# Designing a nanobody against an archaeal lipoate-protein ligase

This site on the lipoate-protein ligase of a Thorarchaeota archaeon poses a mixed chemical problem. It combines a strand, nonpolar helical side chains and several charged groups, so a binder must cover greasy surface while compensating polar atoms for the water they lose.

Target sequence: MRSSRQPEALQRISTLQTNGTSQGDTMKKADYKVSGGKMIRVKLDVRKRRIETIRILGDFFLHPEETINEIERALLKAPIDRDSLVVRIEAAIRKNNAVLIGAQPDDIAIAILMADGSV

Starting nanobody: EVQLVESGGGLVQPGGSLRLSCTASGMTGKIFAMGWYRQAPGNQRELAATIYNTGNTYYADSVKGRFTISRDKNTVYLQMNSLKPEDTAVYYCHLIEYVSKTTLEGYWGQGTQVTVSS

Co-folded model of the target and the binder:
Amino acid sequence: MRSSRQPEALQRISTLQTNGTSQGDTMKKADYKVSGGKMIRVKLDVRKRRIETIRILGDFFLHPEETINEIERALLKAPIDRDSLVVRIEAAIRKNNAVLIGAQPDDIAIAILMADGSV
Amino acid sequence: EVQLVESGGGLVQPGGSLRLSCTASGMTGKIFAMGWYRQAPGNQRELAATIYNTGNTYYADSVKGRFTISRDKNTVYLQMNSLKPEDTAVYYCHLIEYVSKTTLEGYWGQGTQVTVSS
Repeated sequence: MRSSRQPEALQRISTLQTNGTSQGDTMKKADYKVSGGKMIRVKLDVRKRRIETIRILGDFFLHPEETINEIERALLKAPIDRDSLVVRIEAAIRKNNAVLIGAQPDDIAIAILMADGSV
Repeated sequence: EVQLVESGGGLVQPGGSLRLSCTASGMTGKIFAMGWYRQAPGNQRELAATIYNTGNTYYADSVKGRFTISRDKNTVYLQMNSLKPEDTAVYYCHLIEYVSKTTLEGYWGQGTQVTVSS
């Protein structure tokens, strides 16, 4: 069982232990309120201009909801450019026969681009 | 409140040209990006072109080499050349502004019809 409730203090302790030392690896984040739509939140770490880690959250509809994990996995090591991001997100959605409502793959790519700051 | 005023749509023959424009006003923060999406009947709205605050541009494959996006302050333009019947759609101006250092918000225009027909 994966539960953030019990180990959250341990994760925060690890963060405190590395406080001030992750200057090149500072987590980047962005919130994107899609016009007339839903909120997308991204947190990412970028190394050598590629996605090292990513979490995508939001109040958009995604079913099966596990598809978010496949989208995040598909984005690992992606270069930060709109075409590469959109292609990977679309492929993950298609592979899982998923339905995404309230946001589009391009909206997720926009949130990533904003979080990274390269555009 | 944010307002987007579009113009430049119309009816044109295949191979013709049109220039769309859209002026944004009422923003409380800086512009992150402006762009154009389009929606043909029965289709999803799709991105055609975007210009970012850095000047970088993005074009969908279906319009590369034919469309050119540019921006002057709060006005975005789409020069559409070599138009095809497949370009027939409602074109929507899109604005994304910073509402904080880490938060964006997007806005749509009302749309302008582009019809490419003999």

All structures here, and all gains and losses in binding, are computed rather than measured. Numbering runs sequentially along each chain, without an antibody scheme, and residues belong to the binder unless labelled as the target's.

In the starting model, the CDR3 loop pairs its backbone with target Asp31 and Lys33. CDR1 and CDR3 meet target Met114, while CDR2 reaches target Arg82, Asp83 and Val119. Each trial alters the template, meaning the best design so far.

1. Tyrosine goes in place of Phe32, which rests against target Met114 and Val119 from CDR1. The variant is predicted to bind better and becomes the template. The ring keeps target Met114 but leaves target Val119, and Thr50 loses a hydrogen bond to target Arg82. These contacts do not explain the gain.

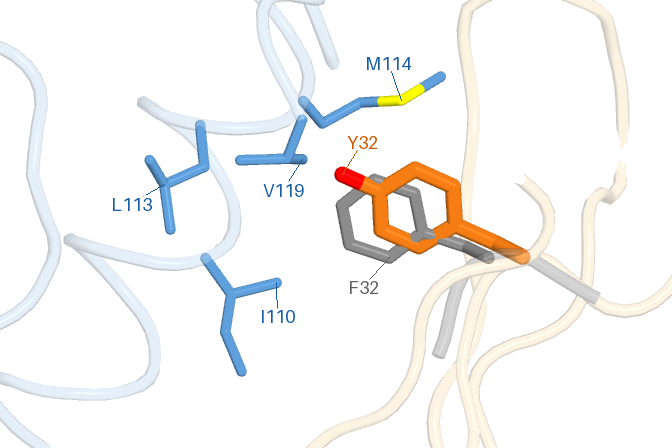
Tyrosine (orange) in place of Phe32 (gray), with target Ile110, Leu113, Met114 and Val119 (blue). Here and below, any dashes link polar atoms that lie close in one sampled model; only those that persist from model to model count as bonds in the text.

2. CDR3 takes arginine in place of Gly106 and proline in place of Tyr107. The glycine pairs backbones with target Lys33, and the tyrosine grazes target Ser35. Predicted binding is far worse, and no reliable bound arrangement emerges. Arginine may crowd the paired strands, or proline may distort them.

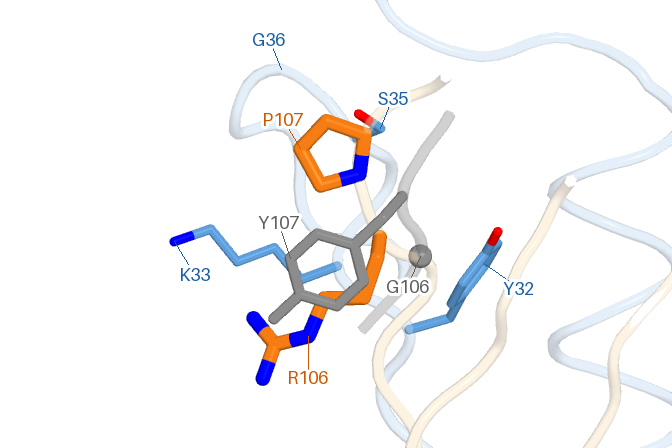
Arginine in place of Gly106 and proline in place of Tyr107, overlaid on the template's pose near target Lys33 and Ser35.

3. This trial puts aspartate in place of Asn56 and glutamate in place of Gly106. The old residues hydrogen-bond to the target backbone, at Val119 and Lys33 respectively. The design is predicted to bind far worse and cannot be placed with confidence. Both Gly106 replacements fit a shortage of room there, though neither is tested alone.

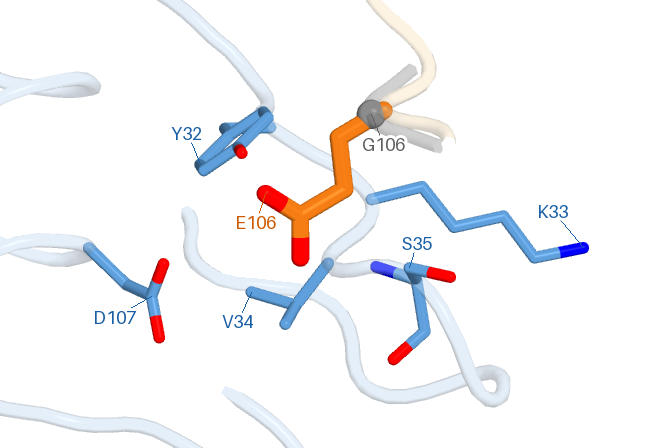
Glutamate in place of Gly106, overlaid on the template's pose near target Lys33, Ser35 and Asp107.

4. Asparagine goes in place of Tyr52, a CDR2 residue lying against target Val119. The prediction is for much worse binding, with no dependable model of the complex. A short polar side chain probably cannot cover the valine as the ring does.

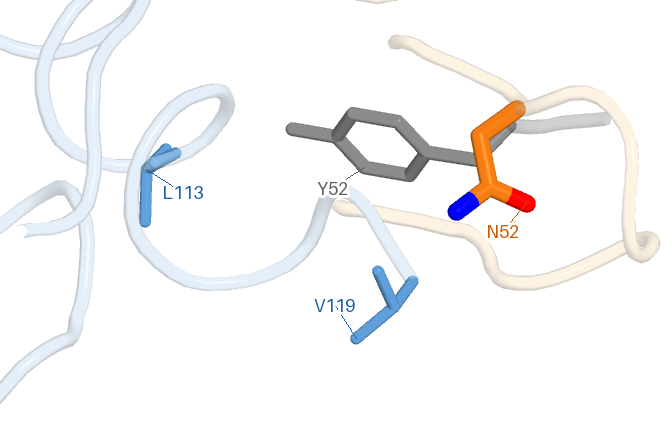
Asparagine in place of Tyr52, with target Leu113 and Val119.

5. The change is arginine in place of Tyr98, which leans on target Met114 from CDR3. This variant is predicted to bind far worse. Arginine still touches the methionine, but Thr54 loses its hydrogen bond to the backbone of target Val119. A flexible, charged chain may be a poorer partner for methionine than an aromatic face.

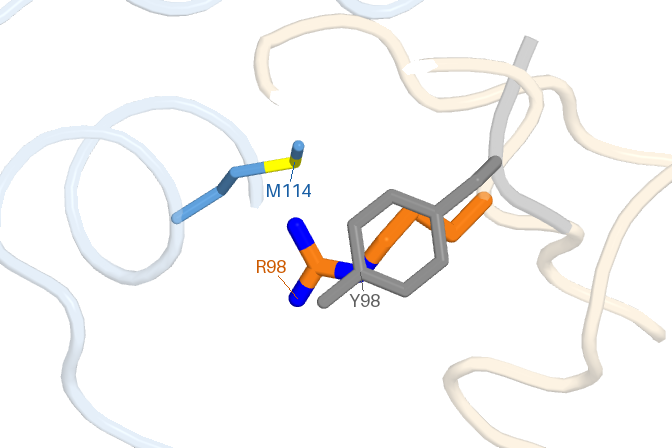
Arginine in place of Tyr98, beside target Met114.

6. CDR2 receives proline in place of Tyr52 and phenylalanine in place of Tyr58. Tyr52 covers target Val119, while Tyr58 lies against target Arg82 and Asp83 and hydrogen-bonds to the latter. Modelled binding is far worse, and the pose is uncertain. The lost ring, a constrained backbone or the missing hydroxyl could each contribute.

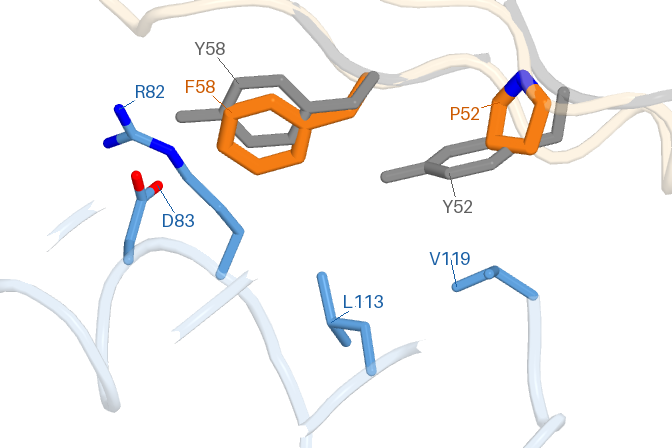
Proline in place of Tyr52 and phenylalanine in place of Tyr58, overlaid on the template's pose near target Arg82, Asp83 and Val119.

7. Threonine goes in place of Leu104, whose backbone pairs with target Asp31 and Lys33 while its side chain meets target Tyr32 and Met114. The nanobody is predicted to bind far worse and finds no convincing position. Threonine suits strands, but is probably too short and polar to bridge this strand and helix.

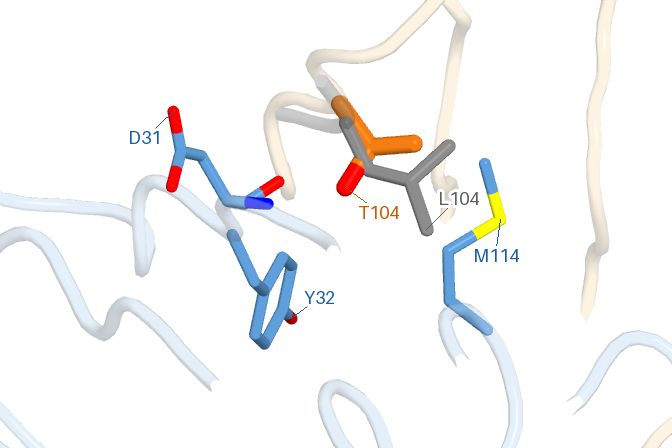
Threonine in place of Leu104, overlaid on the template's pose near target Asp31, Tyr32 and Met114.

8. CDR3 takes serine in place of Thr102, a backbone partner of target Asp31, and methionine in place of Thr103, which rests on that aspartate. The pair is predicted to bind better, and both changes enter the template. Serine keeps the backbone bond and methionine spans target Asp31, Lys33 and Met39, although Trp108 stops resting on target Ser35. The longer reach may help, but the credit cannot be divided.

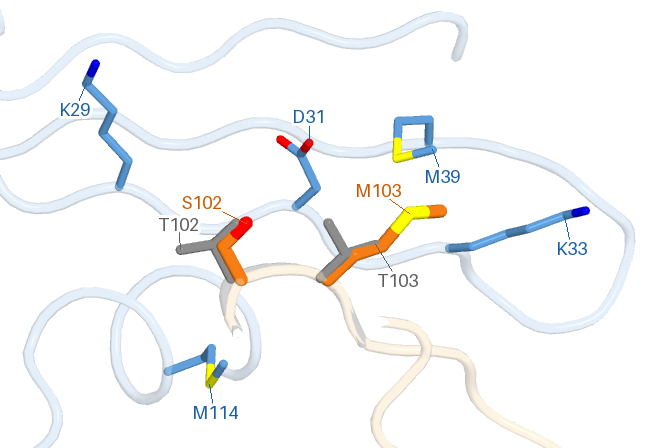
Serine in place of Thr102 and methionine in place of Thr103, with target Asp31, Lys33 and Met39.

9. Arginine goes in place of Tyr58, the partner of target Arg82 and Asp83, and proline in place of Leu104, which bonds to the target strand. Binding is predicted to be much worse, with no trustworthy pose. Proline lacks the amide hydrogen used in strand pairing, and arginine may be repelled by target Arg82, so either could be responsible.

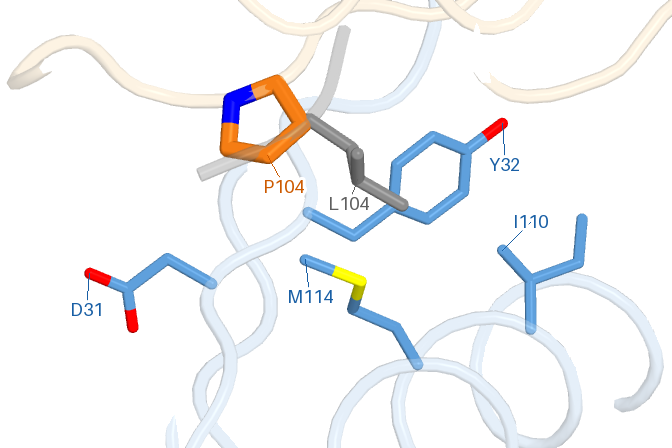
Proline in place of Leu104, overlaid on the template's pose near target Asp31, Tyr32 and Met114.

10. This trial puts alanine in place of Tyr52, the ring against target Val119. The design is predicted to bind far worse, and its placement is unresolved. Together with the asparagine result, this suggests that the position needs a large contact surface.

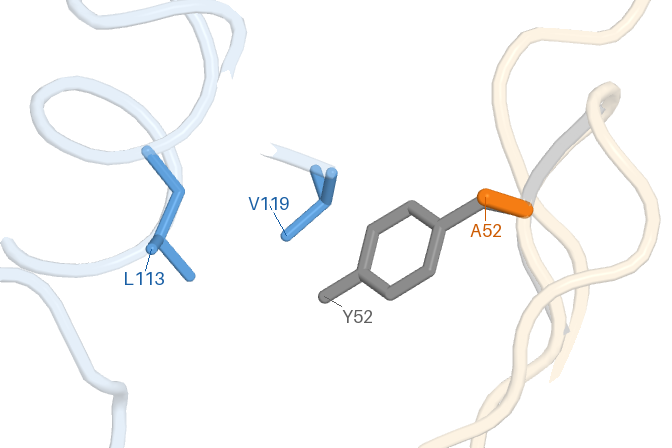
Alanine in place of Tyr52, overlaid on the template's pose near target Leu113 and Val119.

11. Valine goes in place of the binder's Tyr32, which contacts target Met114, and asparagine in place of Tyr107, which brushes target Ser35. Far worse binding is predicted, without a reliable structure. Valine may fall short of the methionine, though a cost at position 107 remains possible.

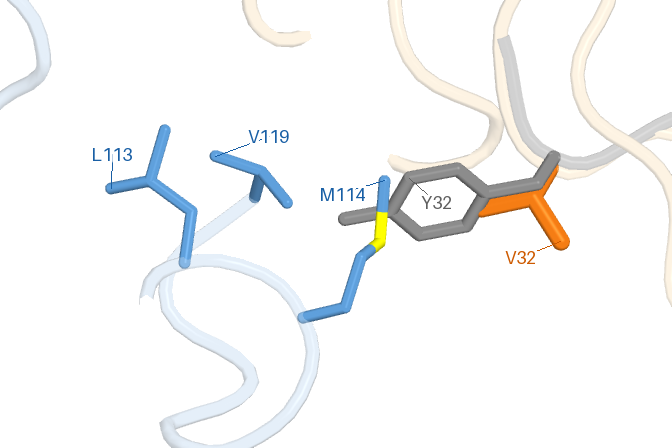
Valine in place of binder Tyr32, with target Leu113, Met114 and Val119.

12. The changes are phenylalanine in place of Tyr32, beside target Met114, and threonine in place of Met103, which spans target Asp31, Lys33 and Met39. This return to two starting residues is predicted to bind far worse. Threonine touches only target Asp31, while phenylalanine regains target Val119, Ile96 target Tyr32, and Trp108 target Ser35. Ser102 is now the only difference from the start, so it seems insufficient to account for the earlier gains.

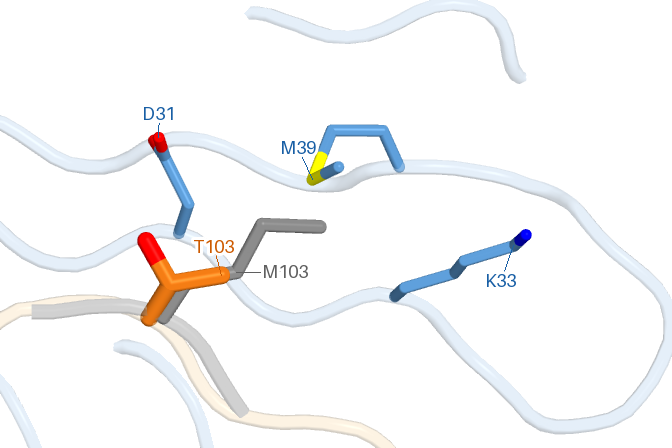
Threonine in place of Met103, with target Asp31, Lys33 and Met39.

13. Tryptophan goes in place of Tyr58, which sits on target Arg82 and Asp83. The variant is predicted to bind far worse. Yet it keeps both contacts and the hydrogen bond to target Asp83, and additions elsewhere include a salt bridge from Glu105 to target Lys33. The contacts leave this loss unexplained.

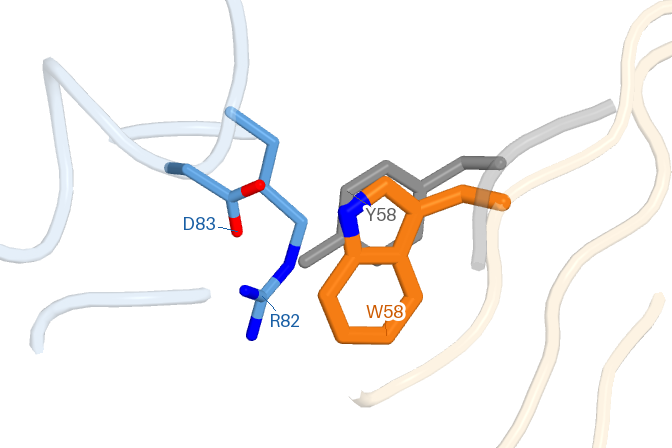
Tryptophan in place of Tyr58, with target Arg82 and Asp83.

14. CDR3 takes serine in place of Tyr98, a neighbour of target Met114, and lysine in place of Ser102, the backbone partner of target Asp31. Predicted binding is much worse. Lysine keeps the pairing, reaches target Lys29 and Ala30, and bonds to the backbone of target Met114. Serine, however, hardly reaches that methionine, and Thr54 loses its bond to target Val119. As in trial 5, removing the ring is a plausible cause.

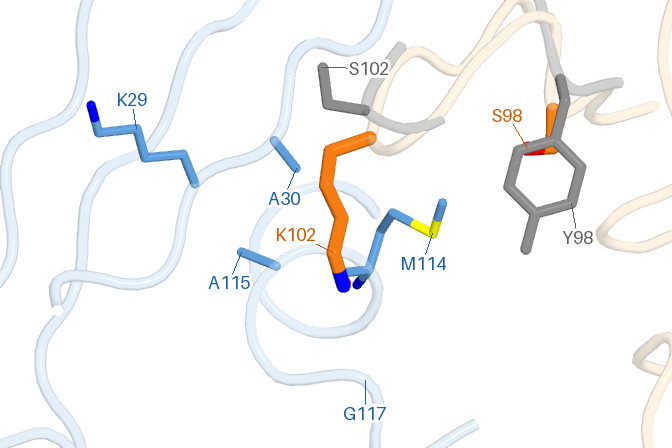
Serine in place of Tyr98 and lysine in place of Ser102, with target Lys29, Ala30 and Met114.

15. Phenylalanine goes in place of Tyr32, against target Met114, and arginine in place of Glu105, against target Lys33. The result is predicted to bind far worse, with no settled pose. Arginine may repel the lysine, and phenylalanine undoes the change favored in trial 1.

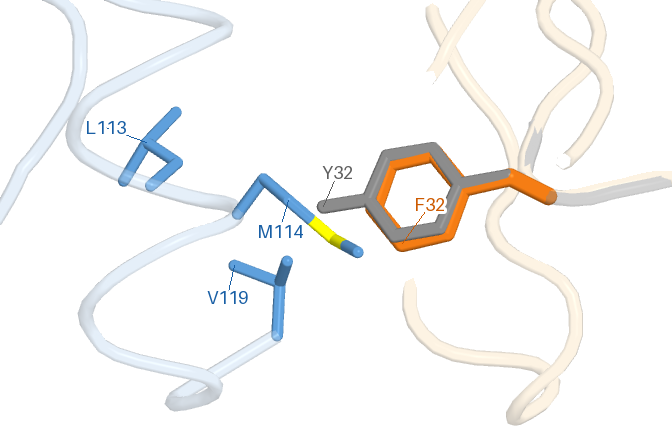
Phenylalanine in place of binder Tyr32, overlaid on the template's pose near target Met114 and Val119.

16. This trial puts leucine in place of Ile96, which touches target Ile110, and alanine in place of Met103, which covers target Asp31, Lys33 and Met39. The design is predicted to bind better and becomes the template. Leu96 meets both target Tyr32 and Ile110, Leu104 leaves that tyrosine, and alanine only skims target Asp31 and Met114. Leucine's different branching may fit better, but neither change is isolated. Methionine's reach is evidently dispensable in this combination.

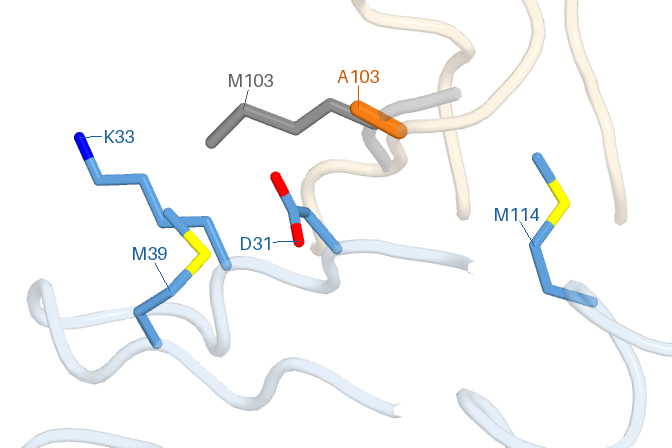
Alanine in place of Met103, with target Asp31, Lys33, Met39 and Met114.

17. Serine goes in place of Tyr58, the ring on target Arg82 and Asp83. The nanobody is predicted to bind worse. Serine makes no consistent contact, although Ala103 settles onto target Asp31. A hydroxyl without the ring probably cannot span the gap.

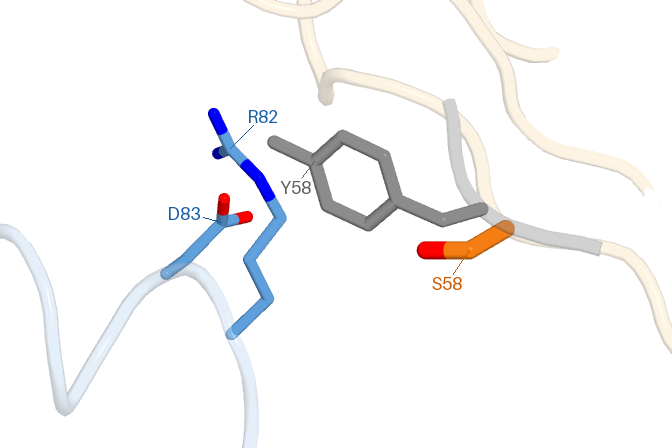
Serine in place of Tyr58, with target Arg82 and Asp83.

18. CDR3 receives tryptophan in place of Leu96, which meets target Tyr32 and Ile110, and isoleucine in place of Leu104, which pairs with the strand and touches target Met114. Binding is predicted to be far worse, and the complex is uncertain. Tryptophan may overfill the space, or isoleucine's branch may crowd the pairing.

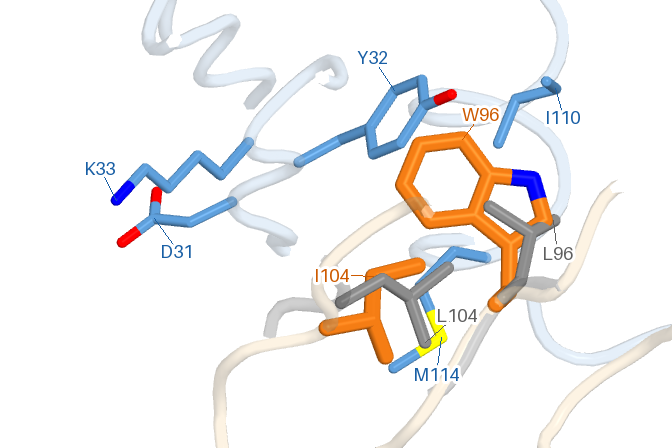
Tryptophan in place of Leu96 and isoleucine in place of Leu104, overlaid on the template's pose near target Tyr32, Ile110 and Met114.

19. Asparagine goes in place of Leu96, against target Tyr32 and Ile110. This variant is predicted to bind far worse and cannot be reliably positioned. Asparagine is roughly leucine's shape, so the likely cost is burying a polar amide against nonpolar surface.

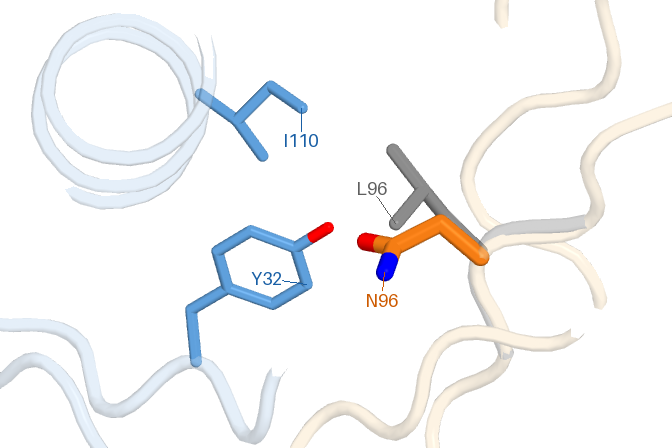
Asparagine in place of Leu96, overlaid on the template's pose near target Tyr32 and Ile110.

The best design comes from trial 16. It carries tyrosine in place of Phe32, leucine in place of Ile96, serine in place of Thr102 and alanine in place of Thr103. It is predicted to bind far better than the start, and its interface is modelled with confidence.

Final nanobody: EVQLVESGGGLVQPGGSLRLSCTASGMTGKIYAMGWYRQAPGNQRELAATIYNTGNTYYADSVKGRFTISRDKNTVYLQMNSLKPEDTAVYYCHLLEYVSKSALEGYWGQGTQVTVSS

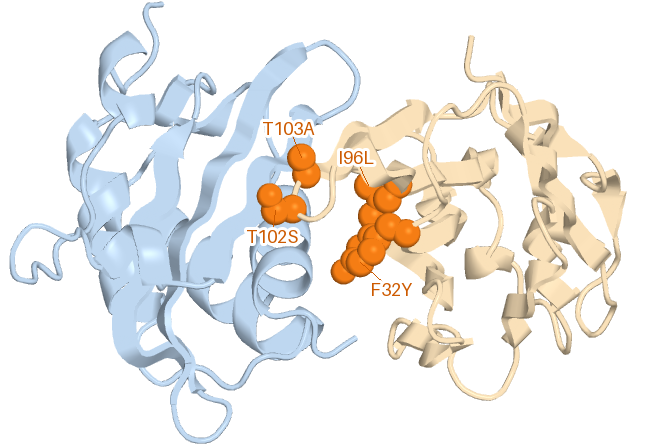
The final complex, with the target pale blue, the binder pale orange and the side chains that differ from the start as orange spheres.

The predictions favor a binder whose CDR3 backbone pairs with target Asp31 and Lys33 through positions 102, 104 and 106, with leucine at 104 and probably glycine at 106. Position 103 appears more permissive, since both methionine and alanine occur in improved designs. A medium-sized nonpolar residue at 96 suits target Tyr32 and Ile110. Tyrosine is favored at binder positions 32 and 98 around target Met114, at 52 against target Val119, and at 58 across target Arg82 and Asp83.

The predictions argue against polar residues at 96 or 104, small residues at 52, arginine at 98, and either serine or tryptophan at 58. On the weaker evidence of paired changes, they also discourage proline in or beside the pairing segment, long charged side chains at 106, and a positive charge at 105 facing target Lys33.